# Fitting a nanobody to an acidic site on a DUF2237 protein

This site on a DUF2237 domain-containing protein from Alphaproteobacteria poses a mixed chemical problem. Its helices and loops put acidic side chains, which are costly to strip of water, beside aromatic and aliphatic ones that favor burial. The binder here is a nanobody (VHH), numbered sequentially along its chain.

Target: MPTDREDDSRPGRAPSRNVLGGKLSPCSTDPVTGFFRDGCCNTGPMDTGSHTVCAVMTAEFLAHSKYLGNDLSTPRPEFRFPGLKPGDRWCLCAARFLQAHEEGVAPQLLLGATHERALDIVPLEVLRAYAMEDPEPERR

Starting nanobody: EVQLVESGGGQVETGGSLRLSCQASGSISSIRSMAWFRQRPGKEREFVATIQFEFDIITYGSSVKGRFTISRDNAKSTVYLQMNSLKPEDTAVYYCYAQLVGSESWGQGTQVTVSS

Here is the predicted structure of the unmutated complex.
């Protein structure tokens, strides 16, 4: 049943915020990323992995992940995972990003597209150290 | 736009040592980390060692840990790979890699051959 509210957003729903306190920008629609596969690093209680960090893949991160047995380059269609290559943007689990940082192989990231809940796991100073300029988000 | 040039490769007997150098030029202030990769005959390129500049974090691949040491010259944008206790399975082309803000760069590689 539609609510009795007018044709506006539901009362009490705030737009998702990034780690800088601004509105969460899209991460990627090619490949389509996000826990909800909506192109944004949105999260919720069901997202136990906290897929909140909009990471920009690097050859170093991908090679190290493969070495550790976490092959991010091979498609896994059953998980709607297309396989990643350097330059692709992806909503990475915050704990995986922190682990990569602790091993000196963290990918780059876009702060404007990184959900504020990433701060529950990764300190802002660490996130800033891997930030790159956030290009104009995809339109539409 | 960073150019990377490796040097120091060559032939050495098992148990020997070599020191590789990678000199970066161009926009070197944008480098966030430098690393070594290698490609063994018939294998894919694999991670060897990295040094992350801001936090001074160093990580090694398990097959080289304890035998190889990565280091950096503060003044000269040069990264070294000291390779000790070399084994025939270390025979490979060794590539220097740099992660820059927004991009990555690779060297052309230097051959290391470890004879029995």
């Amino acid at each position: 049943m539609p609510t009795d509210r007018e044709d506006d957003s539901r009362p009490g729903r705030a737009p998702s915020r990034n780690v800088l306190g601004g509105k969460l920008s899209p991460c990627s629609t090619d490949p389509v990323t996000g826990f909800f596969r909506d192109g944004c690093c949105n999260t919720g209680p069901m997202d136990t992995g906290s897929h909140t960090v909009c990471a920009v893949m690097t050859a170093e991160f991908l090679a190290h992940s493969k070495y550790l047995g976490n092959d991010l380059s091979t498609p896994r269609p059953e998980f709607r995972f297309p396989g990643l290559k350097p330059g692709d943007r992806w909503c990475l689990c915050a704990a995986r990003f922190l682990q990569a940082h602790e091993e000196g192989v963290a990918p780059q990231l876009l702060l404007g597209a990184t959900h504020e809940r990433a701060l529950d796991i990764v300190p802002l100073e660490v996130l800033r150290a891997y930030a790159m300029e956030d290009p104009e988000p995809e339109r539409r | 736009e960073v150019q990377l040039v490796e040097s120091g490769g060559g032939q050495v007997e098992t148990g020997g040592s070599l020191r590789l150098s990678c000199q970066a030029s161009g926009s070197i202030s944008s480098i966030r980390s430098m690393a070594w990769f290698r490609q063994r005959p018939g294998k894919e390129r694999e991670f060897v060692a990295t040094i992350q500049f801001e936090f001074d974090i160093i990580t090694y691949g398990s097959s080289v840990k304890g035998r190889f040491t990565i280091s950096r010259d503060n003044a000269k944008s040069t990264v070294y790979l000291q390779m000790n206790s070399l084994k025939p399975e270390d025979t490979a082309v060794y590539y220097c890699y740099a992660q820059l803000v927004g991009s990555e760069s690779w060297g052309q590689g230097t051959q290391v051959t470890v004879s029995s």

All structures are models, and every change in binding is calculated rather than measured. Each variant is built on, and compared with, the working design, meaning the best so far.

## CDR2 and the edges of CDR3

Gln52Leu with Phe55Ile comes out far behind in the prediction. In the starting nanobody, Gln52 rests against target Gly104 and Tyr130, while Phe55 covers target His101, Ala129 and Tyr130. The pair removes an amide and an aromatic ring, but the variant has no reliable model to show which matters.

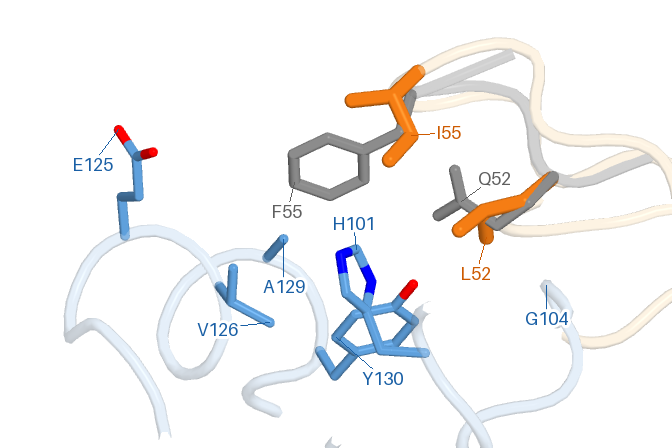
Gln52Leu and Phe55Ile overlaid on the earlier pose near target His101, Gly104 and Tyr130, with old side chains gray, new ones orange and target residues blue. Dashes in these pictures mark polar contacts in a single prediction; the discussion ignores those that don't recur across predictions.

With Tyr97His, computed binding goes down sharply. Binder Tyr97, at the base of CDR3, leans on target Glu60. Histidine cannot be placed with confidence, and its smaller, more polar ring may cover that glutamate poorly.

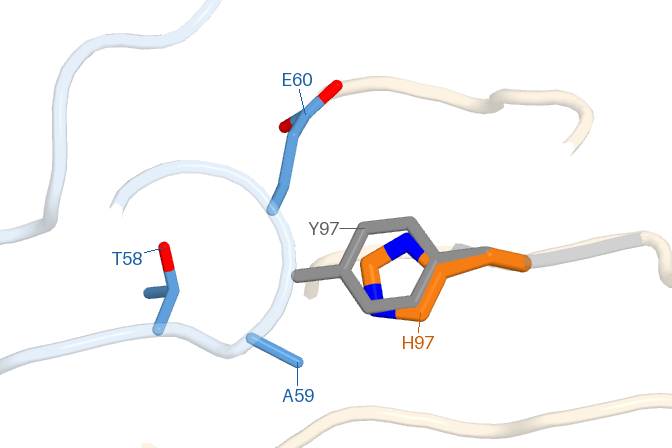
Tyr97His overlaid on the earlier pose beside target Thr58, Ala59 and Glu60.

Ile57Arg plus Leu100Asp is predicted to be very harmful. Binder Ile57 lies along target His101 through Gly104, and the backbone of Leu100 hydrogen-bonds to target Gln108. Arginine might seem suited to the glutamates in that stretch, but both mutations replace hydrocarbon with charge, and no dependable pose emerges.

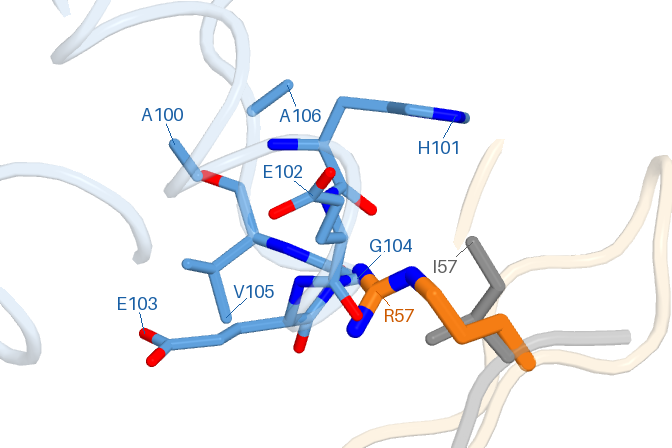
Ile57Arg overlaid on the earlier pose along target His101 to Gly104.

For Phe55Leu alone, predicted affinity is much lower, and the docking is uncertain. Leucine keeps this binder position hydrophobic, so the patch formed by target His101, Ala129 and Tyr130 probably favors a broad, flat ring.

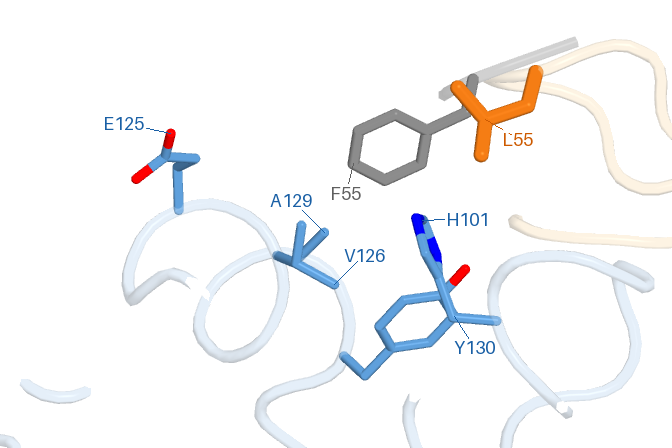
Phe55Leu near target His101, Ala129 and Tyr130.

## The CDR3 tip and the target's C-terminal loop

Val101Arg with Ser103Thr comes out ahead in the prediction. Binder Val101 only contacts target Met132; arginine keeps that contact and adds a hydrogen bond to the backbone of target Ala131. Binder residue 103 just grazes target Gln108 either way. Arginine is the likelier contributor, though neither mutation is tested alone. Both enter the working design.

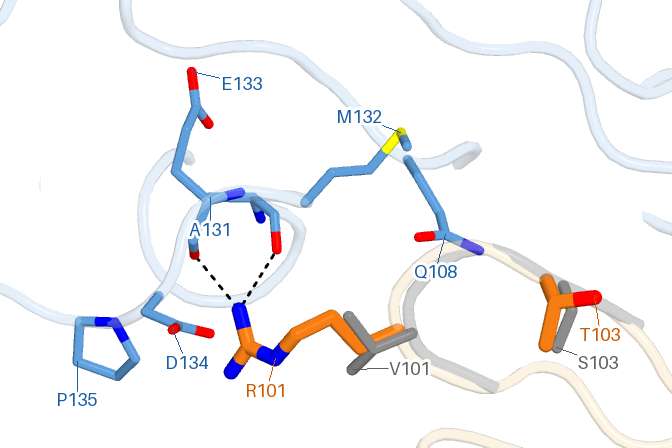
Val101Arg and Ser103Thr beside target Gln108, Ala131 and Met132.

Predicted affinity rises again with Gly102Arg. The binder glycine's backbone hydrogen bond to target Gln108 gives way to an arginine that lies against target Met132 and forms a salt bridge with Asp134. A long aliphatic stem with a positive tip plausibly suits this greasy yet acidic loop. The mutation is carried forward.

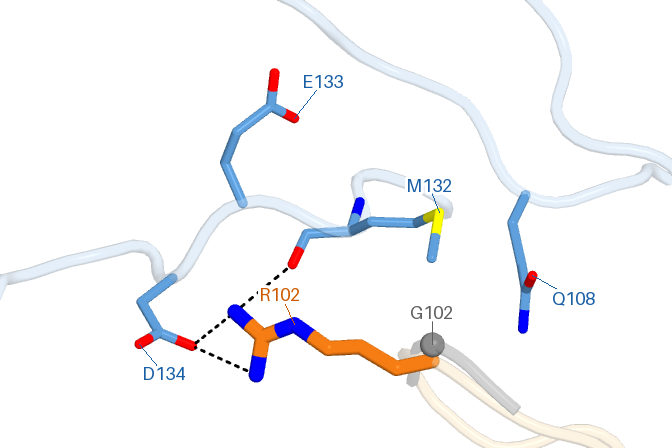
Gly102Arg with target Gln108, Met132 and Asp134.

## The flanks of CDR3 and binder position 52

Computed binding drops steeply with Gln99Tyr and Leu100Ile. Binder Gln99 touches target Thr58 and hydrogen-bonds to the backbone of Ala106, while Leu100 bonds to target Gln108 through its own backbone. A bulky ring and a beta-branched neighbor could disturb this arrangement, but the model is too uncertain to tell.

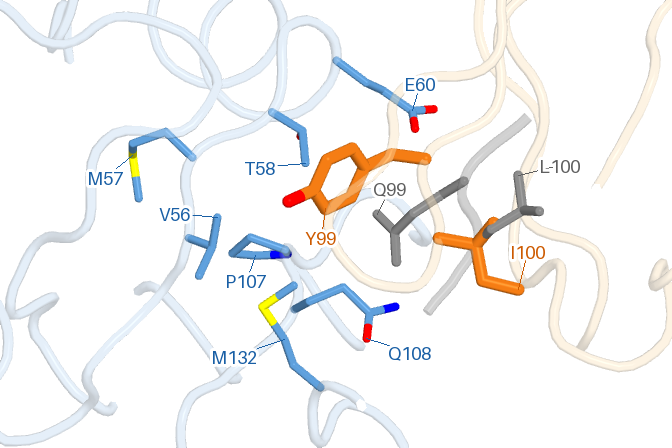
Gln99Tyr and Leu100Ile near target Thr58, Glu60 and Gln108.

Gln52Asn comes out behind in the prediction. The shorter amide still meets target Gly104, so the local contact does not explain the result. Elsewhere, binder Tyr97 gains a contact with target Ala59, but binder Phe37 leaves target Glu60, and the hydrogen bonds from binder Gln99 and Leu100 disappear. The nanobody may be seated differently.

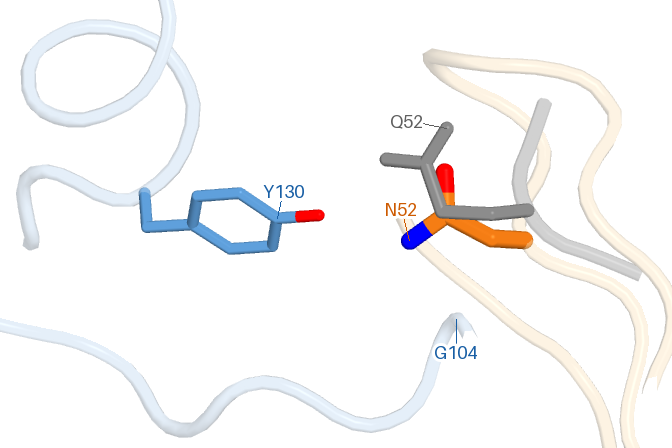
Gln52Asn beside target Gly104 and Tyr130.

Pairing Gln99Tyr with Glu104Asn makes predicted affinity fall a long way. Besides replacing Gln99, this shortens and neutralizes binder Glu104, which contacts target Thr58 and Ala59 and hydrogen-bonds to the Ala59 backbone. With no trustworthy pose, the two effects cannot be separated.

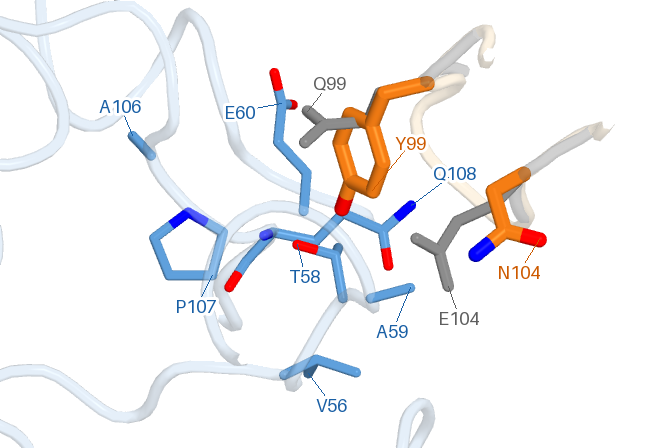
Gln99Tyr and Glu104Asn overlaid on the earlier pose near target Thr58, Ala59 and Ala106.

Tyr97Trp is predicted to be strongly harmful, and its binding mode is unresolved. Both a smaller and a larger ring now do worse than the binder's tyrosine against target Glu60, suggesting that its particular shape or hydroxyl matters.

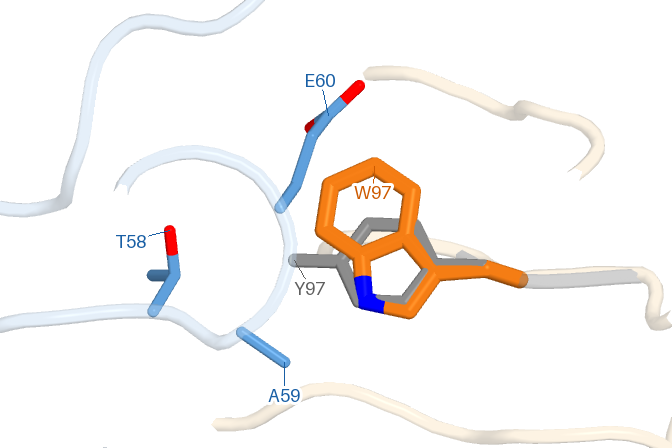
Tyr97Trp overlaid on the earlier pose beside target Thr58, Ala59 and Glu60.

With Arg101Ser and Glu104Ile, predicted affinity is far lower. In the working design, binder Arg101 contacts target Met132 and Pro135 and hydrogen-bonds to the backbones of Ala131 and Glu133. Serine lacks that reach, and isoleucine cannot reproduce Glu104's side-chain hydrogen bonding. Either could contribute, as the complex is not reliably modelled.

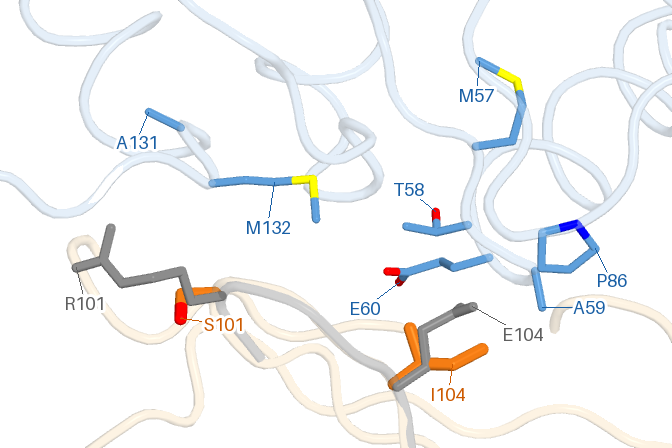
Arg101Ser and Glu104Ile overlaid on the earlier pose near target Thr58, Ala59, Ala131 and Met132.

Tyr97Val together with Arg101Leu also comes out far behind in the prediction, without a convincing pose. Valine removes the binder's ring from target Glu60. Leucine might still touch target Met132, but its side chain offers no hydrogen bonds to the surrounding backbone.

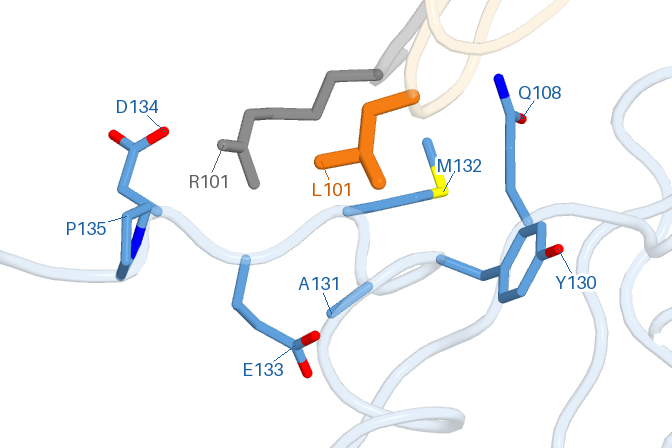
Arg101Leu overlaid on the earlier pose along target Ala131 to Pro135.

## CDR1 and CDR2 around Tyr130 and Glu60

Arg32Trp with Gln99Tyr sends computed binding sharply down. Binder Arg32, in CDR1, rests on target Tyr130 and hydrogen-bonds to the backbone from Ala129 to Ala131, which tryptophan's single donor could hardly match. However, the pose is uncertain, and Gln99Tyr, present in two other poor variants, could be responsible.

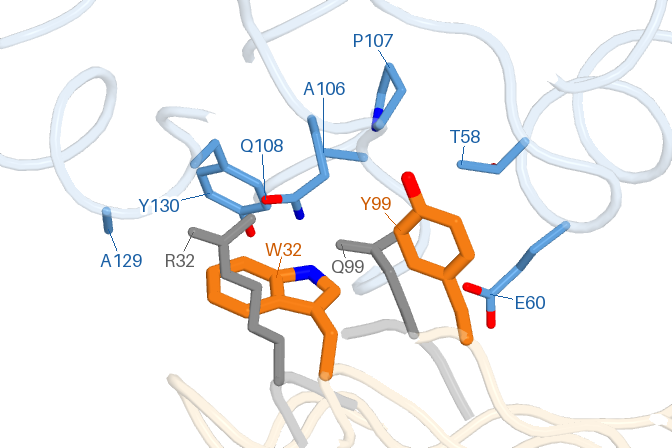
Arg32Trp and Gln99Tyr near target Thr58, Gln108, Ala129 and Tyr130.

When Gln52Asn is combined with Glu54Ile, predicted affinity is higher. Binder Glu54 hardly reaches target Ala129, whereas isoleucine settles against Ala129 and Tyr130. Asn52 keeps its contact with target Gly104 and adds a hydrogen bond to Tyr130, although binder Arg32, Gln99 and Leu100 each lose a hydrogen bond.

Since Gln52Asn alone does worse on the same background, Glu54Ile makes the difference, probably by putting hydrocarbon on a nonpolar patch. Whether it needs Asn52 is untested. Both join the working design.

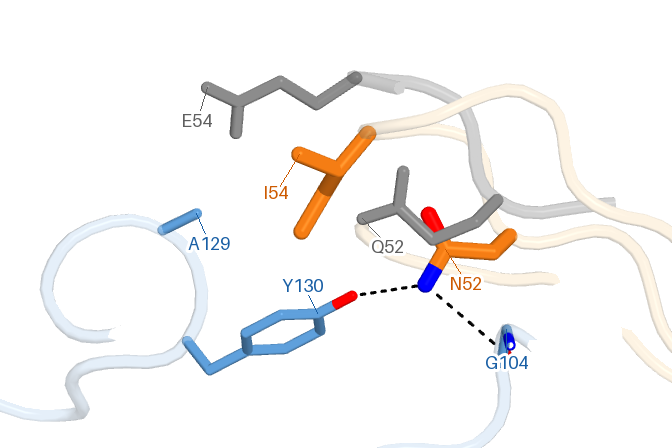
Gln52Asn and Glu54Ile with target Gly104, Ala129 and Tyr130.

Predicted affinity falls steeply with Ser33Pro. Binder Ser33 hydrogen-bonds to target Glu60, whereas proline has no donor and constrains the backbone. Either change might explain why no credible pose is found.

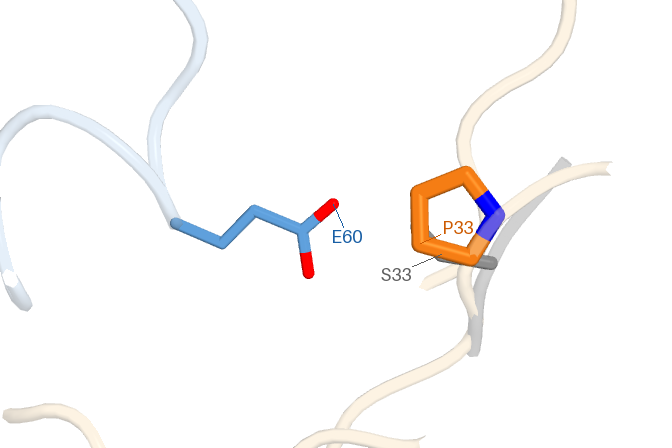
Ser33Pro overlaid on the earlier pose beside target Glu60.

## CDR2 and CDR3 across the site

Phe55Leu with Leu100Ala is predicted to be very harmful. Leu55 keeps target His101 but loses Ala129 and Tyr130, and binder Ile57 loses target Glu103. Ala100 restores a backbone hydrogen bond to target Gln108, while binder Arg32 loses its bond to that residue. Given the result for Phe55Leu alone, the missing ring is the likelier cause.

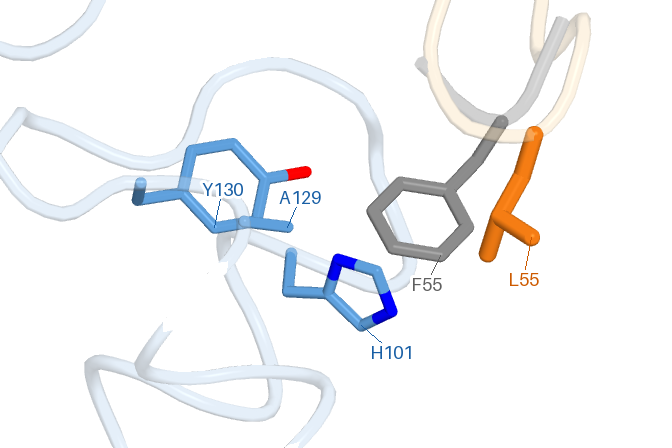
Phe55Leu against target His101, Ala129 and Tyr130.

For Tyr97Lys with Arg102Tyr, computed binding goes down heavily. Lys97 trades tyrosine's contacts with target Ala59 and Glu60 for a salt bridge to Glu60, and binder Thr50 loses its hydrogen bond to that glutamate. Tyr102 still touches target Met132 but gives up the bond to its backbone and the salt bridge to Asp134. The new ion pair apparently cannot offset these losses.

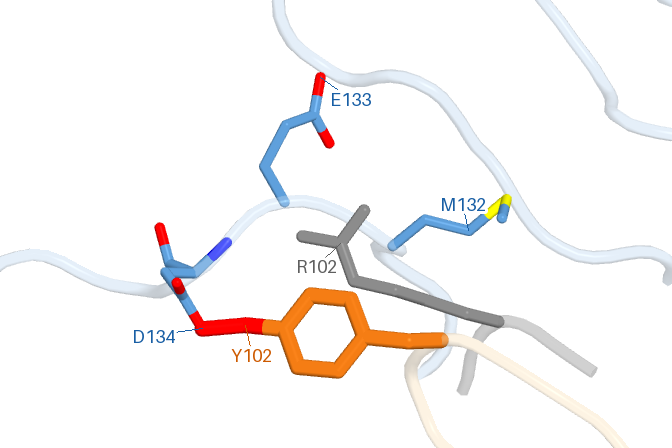
Arg102Tyr beside target Met132, Glu133 and Asp134.

## What this target wants

The best design carries Gln52Asn, Glu54Ile, Val101Arg, Gly102Arg and Ser103Thr. It comes out far ahead of the start in the prediction, with moderate confidence in the modelled interface.

Final nanobody: EVQLVESGGGQVETGGSLRLSCQASGSISSIRSMAWFRQRPGKEREFVATINFIFDIITYGSSVKGRFTISRDNAKSTVYLQMNSLKPEDTAVYYCYAQLRRTESWGQGTQVTVSS

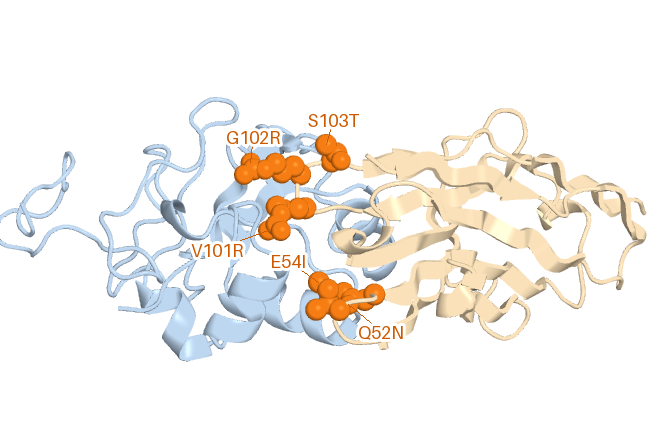
The final complex, with the target pale blue, the binder pale orange and side chains that differ from the start as orange spheres.

Around target His101, Ala129 and Tyr130, the predictions favor an aromatic ring at binder position 55 and a hydrophobic side chain at 54, seen here alongside Asn52. On the target's Met132 to Pro135 loop, they favor long, positive side chains at binder positions 101 and 102, with the clearest evidence for Arg102.

At target Glu60, the preferred arrangement is neutral: hydroxyls from binder Ser33 and Thr50, with the rings of Phe37 and Tyr97 alongside. Binder Arg32, Ile57 and Gln99 also carry contacts, though they are only changed in pairs.

The predictions argue against replacing Tyr97, making position 55 aliphatic, putting proline at 33 or shortening Gln52 alone. Tyrosine at 99 is suspect too. Added positive charge is favored at the C-terminal loop, but does not rescue the variants that place it near the site's other glutamates.